# Nanobody design against a LysM domain-containing protein

The target is a LysM domain-containing protein from Dysgonomonadaceae.

Target sequence: MEPVTPPVPHQEIKTVVLSEGKTLRLLALDLWGNREFWVYIYLANKDKIPNPNRVPSGTTLVLPEKSAYPINAADPHSVAKAKSLGDEVLRAF

Starting nanobody, numbered sequentially and not by an antibody scheme: QVQLQESGGGLVQPGGSLRLSCAASGTSGPILYMGWYRQAPGKERELVASITTSGFTDYAESVEGRFTISRDNVKNTLYLQMNSLKPEDTAMYYCRDIFGSSWGQGTQVTVSS

Co-folded model of the target and the binder:
Amino acid sequence: MEPVTPPVPHQEIKTVVLSEGKTLRLLALDLWGNREFWVYIYLANKDKIPNPNRVPSGTTLVLPEKSAYPINAADPHSVAKAKSLGDEVLRAF
Amino acid sequence: QVQLQESGGGLVQPGGSLRLSCAASGTSGPILYMGWYRQAPGKERELVASITTSGFTDYAESVEGRFTISRDNVKNTLYLQMNSLKPEDTAMYYCRDIFGSSWGQGTQVTVSS
């Protein structure tokens, strides 16, 4: 077993369990005020989500930090960027 | 397993320019979201600039107007044009695949009179 370097203190990892009838788009709307931010949830959890259009209820999802991109529903640049990333992701599905 | 290799760092006088490059390999397609980070001695790594495959860019306030991020999706190469360099830009600069958590080895930029 290799020794583990002590982690630098950082932000808590936040998670949510996806409720029955909810989608990544609805979750992004509830969390951050615009459904286009769903892509950031998907990309933080892509190993658990084979198809972003079909995420089962009960899936535990890691929530990325809002500041990381940044996610700002009031900023048209932020929304347009998220939409563009989402469109790129969906082309594979 | 994305591998990232930075180049183009060096010693430059204040007001000078440098162009950093980052070659990405080990991937079957373009990396969706890439960025340049820097780490000055005694400080944490900070995001300098980022760019998506479609060309959306974001910059740290401290470099906006002076630095330009760009990418070549065919070569899978990321660039940072750094103009009007200041001593506070002195740092190790790292390329990153932001969603994939891969980092390069870094290239040193030193701005000194």

All structures and binding outcomes here are predicted by computation, and none is measured.

## Mutant 1

What do T52V and T57F, both in the binder's CDR2, do to the starting design?

Result: Predicted binding is much weaker. Binder T52 originally rests against target K81 and L85, while the T57 backbone hydrogen-bonds to target H77. The replacements remove both hydroxyls and add a bulky ring. The mutant cannot be placed reliably, and either change could be responsible.

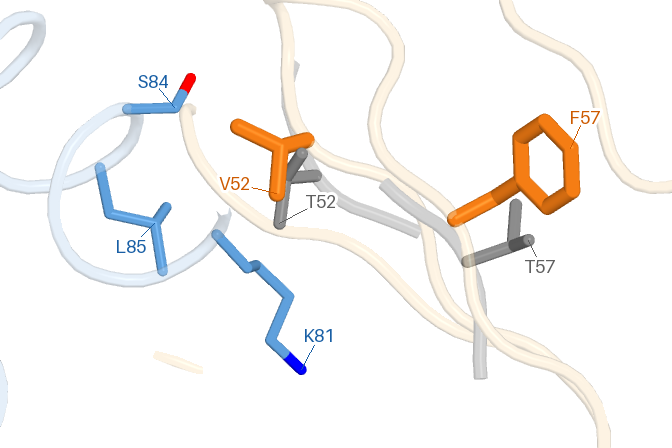
T52V and T57F near target K81, S84 and L85, with old side chains gray, new ones orange and target residues blue. These views use one predicted model apiece and draw its polar contacts as dashes; the text counts only contacts that most of the models share.

## Mutant 2

How does the binder respond to D58V in CDR2?

Result: The replacement is predicted to be severely damaging. Binder D58 forms a salt bridge with target K81 and a hydrogen bond with target H77. Valine can make neither, which probably explains why no dependable binding arrangement emerges.

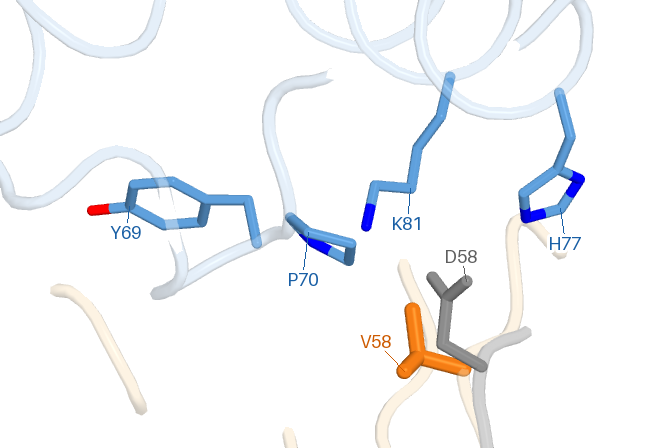
D58V overlaid on the earlier pose, near target Y69, P70, H77 and K81.

## Mutant 3

What does D58E do at the same position?

Result: Predicted binding is greatly reduced. Glutamate keeps the negative charge but is one carbon longer, and the binder's placement becomes uncertain. Engaging target H77 and K81 appears to depend on reach as well as charge.

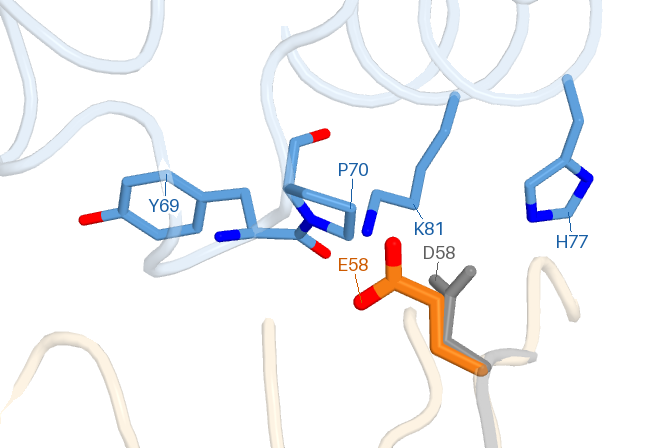
D58E superimposed on the earlier pose, beside target Y69, P70, H77 and K81.

## Mutant 4

What follows from putting F56K and T57D into CDR2?

Result: This mutant is far inferior by the score. In the incumbent, the best design so far, F56 lies along a target helix at H77, A80, K81 and S84. Lysine gives up that flat surface and may repel target K81. With no settled pose, its effect cannot be separated from that of T57D.

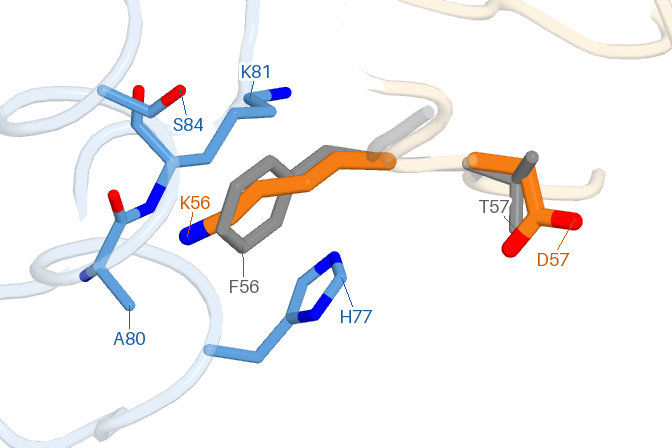
F56K and T57D laid onto the earlier pose, with target H77, A80, K81 and S84.

## Mutant 5

How does G29K in CDR1 fare alongside D58T in CDR2?

Result: The pair is predicted to be highly damaging. Binder G29 has no persistent target contact, whereas D58 engages target H77 and K81. No trustworthy complex emerges. Threonine's inability to form the salt bridge is a likely cause, though G29K may contribute.

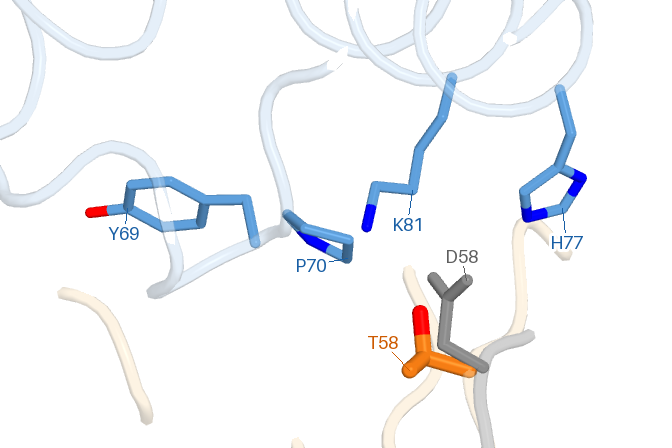
D58T overlaid on the earlier pose, among target Y69, P70, H77 and K81.

## Mutant 6

What happens when F56Y in CDR2 and F99Y in CDR3 each add a hydroxyl?

Result: Predicted binding becomes far weaker. Binder F56 covers the helix around target A80, and binder F99 nestles against target Y40, L43 and Y69. Burying a hydroxyl without a partner can be costly, but the mutant's pose is too uncertain to show whether that happens at either site.

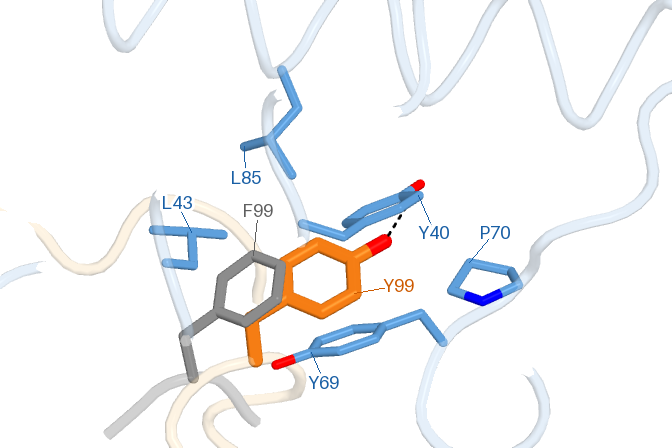
F99Y with target Y40, L43, Y69, P70 and L85.

## Mutant 7

What is the effect of F99L alone in CDR3?

Result: By the score, this mutant is far inferior. Leucine is still hydrophobic, yet the binder loses its well-defined placement. The patch formed by target Y40, L43 and Y69 seems to need the particular size and shape of phenylalanine.

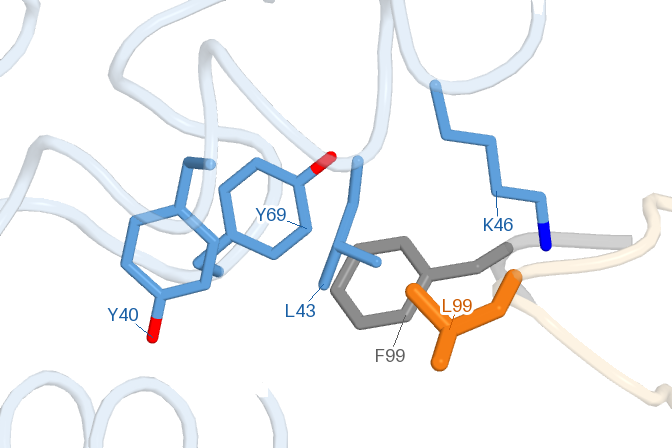
F99L superimposed on the earlier pose, near target Y40, L43, K46 and Y69.

## Mutant 8

How do T57F in CDR2 and F99Y in CDR3 behave together?

Result: Predicted binding is sharply reduced. The incumbent's T57 backbone bonds to target H77, and its F99 meets target Y40, L43 and Y69. The mutant has no reliable pose. Each replacement has already appeared in a damaging pair, but never alone, so neither can be singled out.

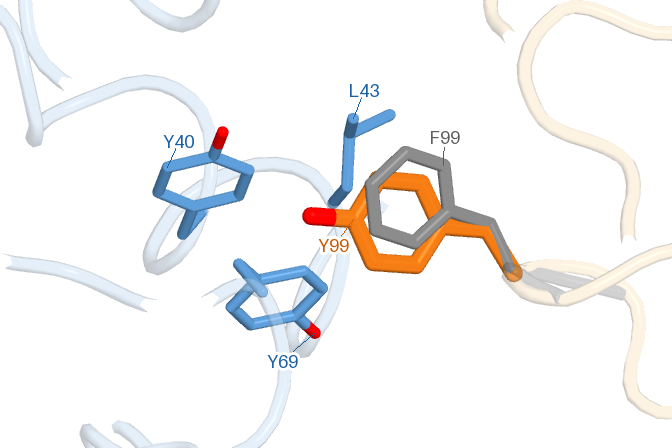
F99Y laid onto the earlier pose, against target Y40, L43 and Y69.

## Mutant 9

What does an acid in CDR2, introduced by F56E, do?

Result: The replacement is predicted to be very damaging. It removes the ring covering target H77, A80, K81 and S84, and no convincing complex remains. Although target K81 is nearby, an opposite charge apparently cannot substitute for broad nonpolar packing.

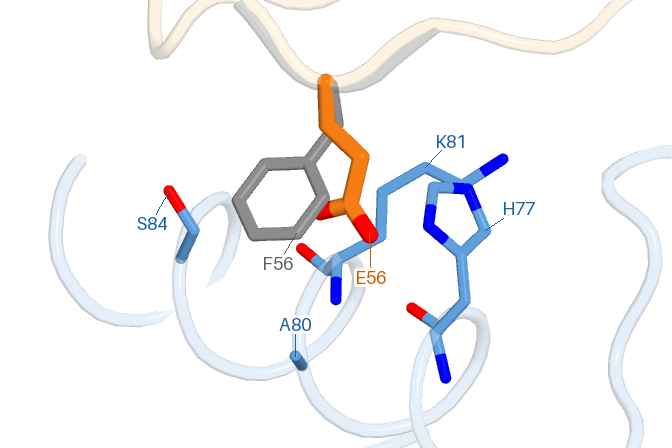
F56E overlaid on the earlier pose, with target H77, A80, K81 and S84.

## Mutant 10

What does an acid in CDR1, introduced by Y33E, do?

Result: Predicted binding is stronger, and this mutant becomes the incumbent. Binder Y33 leans on target Y69 and hydrogen-bonds to that residue's backbone and to target K81. E33 trades these contacts for a salt bridge with K81. The charge pairing may be worth more, or the site may simply prefer less bulk.

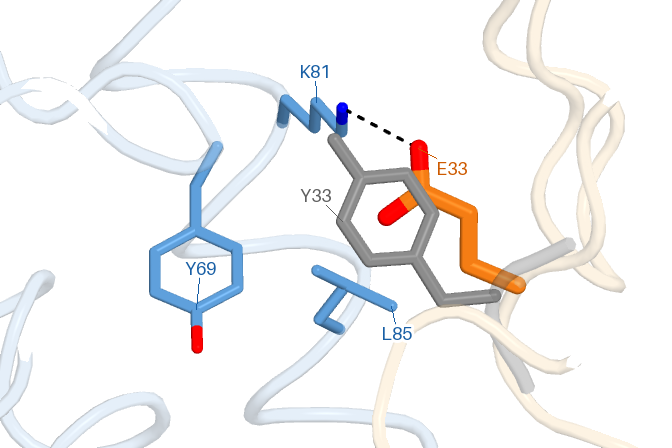
Y33E beside target Y69, K81 and L85.

## Mutant 11

How does the new incumbent respond to L32F and E33G in CDR1?

Result: Predicted binding is greatly reduced. Glycine erases the salt bridge with target K81 and may loosen the loop. Phenylalanine adds bulk where binder L32 meets target L43 and E88. The resulting placement is uncertain, and either replacement could account for the loss.

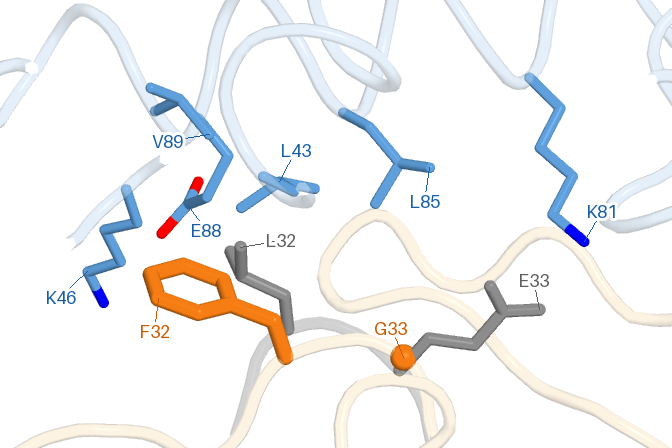
L32F and E33G laid onto the earlier pose, near target L43, K81, L85 and E88.

## Mutant 12

What comes of combining S54A in CDR2 with S101P in CDR3?

Result: The pair is predicted to be advantageous, and both replacements are carried forward. Binder S54 hydrogen-bonds to target S84, which A54 only grazes. Binder position 101 has no lasting target contact before or after. Proline might stiffen CDR3, but the contacts do not explain the gain.

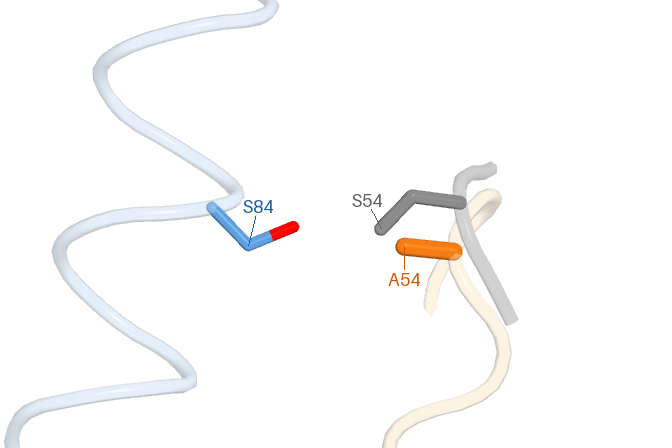
S54A next to target S84.

## Mutant 13

What happens with E33V in CDR1 and I98V in CDR3?

Result: This mutant is superior by the score and takes over as the incumbent. Binder V33 exchanges the salt bridge with target K81 for nonpolar contact with target Y69 and L85. Binder V98 sits against Y69, which I98 only brushes.

The binder also shifts. Its framework Y37 gains a hydrogen bond to the backbone of target A68, and its L47 and S50 reach target Y69, while its F99 loses a contact with target L85. Smaller side chains may let the binder close around Y69, although neither valine can be credited alone.

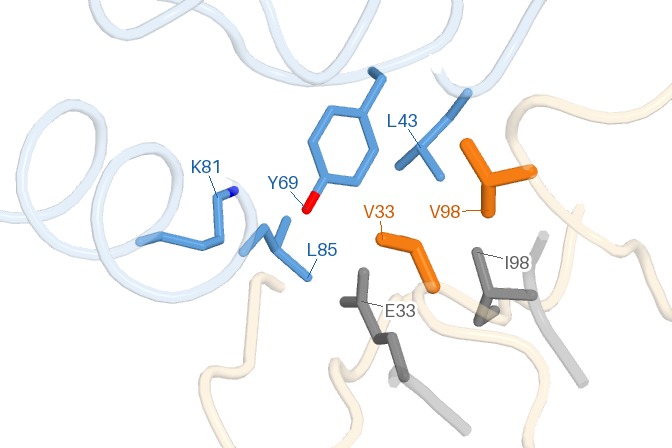
E33V and I98V with target L43, Y69, K81 and L85.

## Mutant 14

How do G29K and V33Y in CDR1 affect this incumbent?

Result: Predicted binding is weaker. Binder K29, like glycine, makes no steady target contact. Binder Y33 keeps valine's partners, adds target Y40, and hydrogen-bonds to target K81 and the Y69 backbone. However, binder Y37, L47 and S50 lose their hold on target A68 and Y69. The large ring may gain local contacts at the expense of the wider fit.

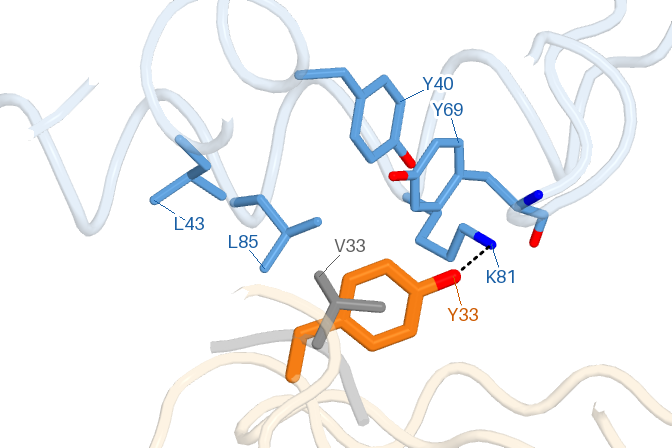
V33Y among target Y40, L43, Y69, K81 and L85.

## Mutant 15

What is the outcome of D58E in CDR2 with F99W in CDR3?

Result: The combination is predicted to be severely damaging. Binder D58 touches target P70, hydrogen-bonds to H77 and pairs with K81, whereas E58 merely skims K81. Binder W99 retains target Y40, L43, P64 and Y69, adding A44 and a hydrogen bond to Y69. The pose moves, and binder Y37, L47 and S50 disengage. Mutant 3 suggests that D58E could suffice for the loss, leaving tryptophan's own effect unknown.

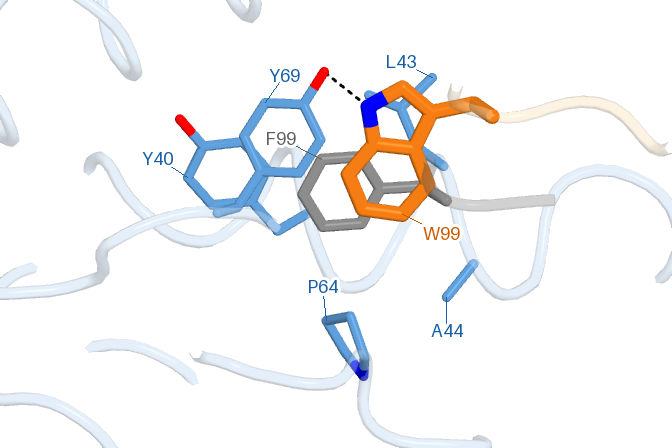
F99W with target Y40, L43, A44, P64 and Y69.

## Mutant 16

How does the binder fare with V33Y in CDR1 and F56Y in CDR2?

Result: It is inferior to the incumbent by the score. Binder Y56 covers the same helical patch as F56. Binder Y33 again adds target Y40 and hydrogen bonds to target Y69 and K81, while binder Y37, L47 and S50 lose their contacts. The resemblance to mutant 14 points toward V33Y without clearing F56Y.

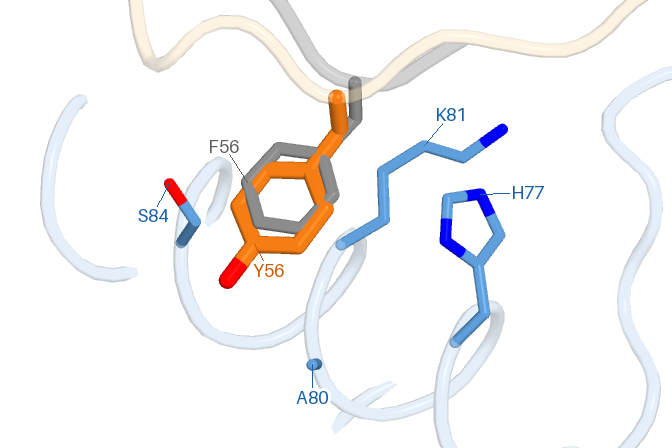
F56Y against target H77, A80, K81 and S84.

## Mutant 17

What do L32Y in CDR1 and T57L in CDR2 bring?

Result: Predicted binding is essentially unchanged, so the incumbent stays. Binder Y32 keeps leucine's contact with target E88 and adds L43, L85 and V89, but binder S50 parts from target Y69. Binder L57 preserves the hydrogen bond to target H77, presumably because the backbone makes it.

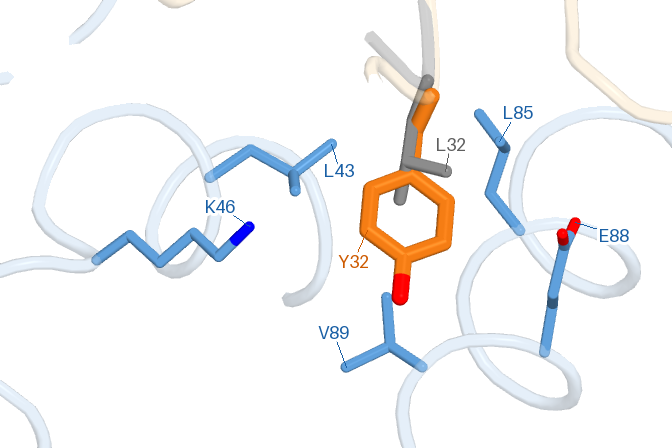
L32Y near target L43, K46, L85, E88 and V89.

## Mutant 18

What is the effect of T53I in CDR2?

Result: Predicted binding is much weaker. The incumbent's T53 hydrogen-bonds to target E88, whereas isoleucine only rests against it. Binder L32 also loses E88, and binder L47 and S50 lose target Y69. Replacing the acid's polar partner with a larger hydrocarbon probably disturbs the whole fit.

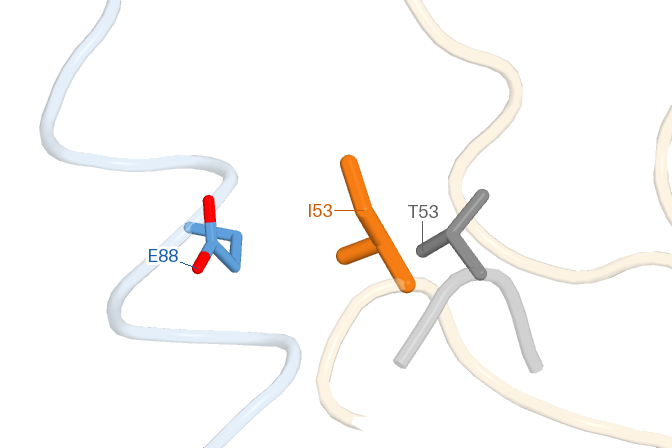
T53I beside target E88.

## The final design and what this target wants

The best design is mutant 13, which carries Y33V, S54A, I98V and S101P relative to the start and has far stronger predicted binding.

Final sequence: QVQLQESGGGLVQPGGSLRLSCAASGTSGPILVMGWYRQAPGKERELVASITTAGFTDYAESVEGRFTISRDNVKNTLYLQMNSLKPEDTAMYYCRDVFGPSWGQGTQVTVSS

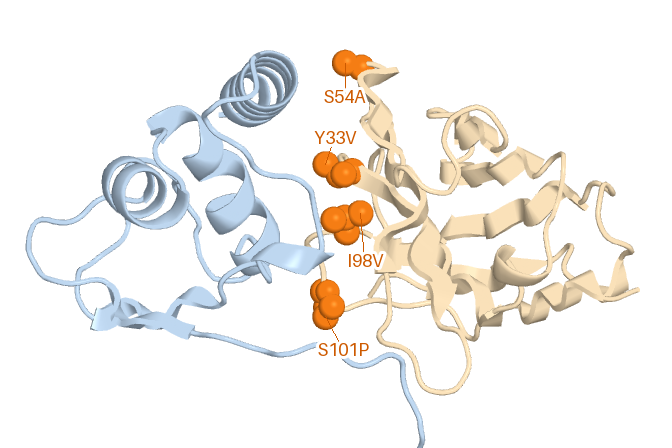
The final complex, with the target pale blue, the binder pale orange and side chains that differ from the start as orange spheres.

The predictions favor two phenylalanines on the binder: F56 against target H77, A80, K81 and S84, and F99 against target Y40, L43, P64 and Y69. They also favor short polar side chains at two binder positions, with D58 engaging target H77 and K81, and T53 bonding to target E88.

Around target Y69, the preferred combination is compact valines at binder positions 33 and 98, supported by binder Y37, L47 and S50. Binder A54 and P101 are favored as a pair for unclear reasons, while Y32 and L57 are tolerated together.

The predictions argue against lengthening or neutralizing binder D58, charging position 56, or placing leucine at 99 or isoleucine at 53. Tyrosine at 33 is probably best avoided too. Extra contacts from one large side chain do not ensure stronger predicted binding when other parts of the interface lose theirs.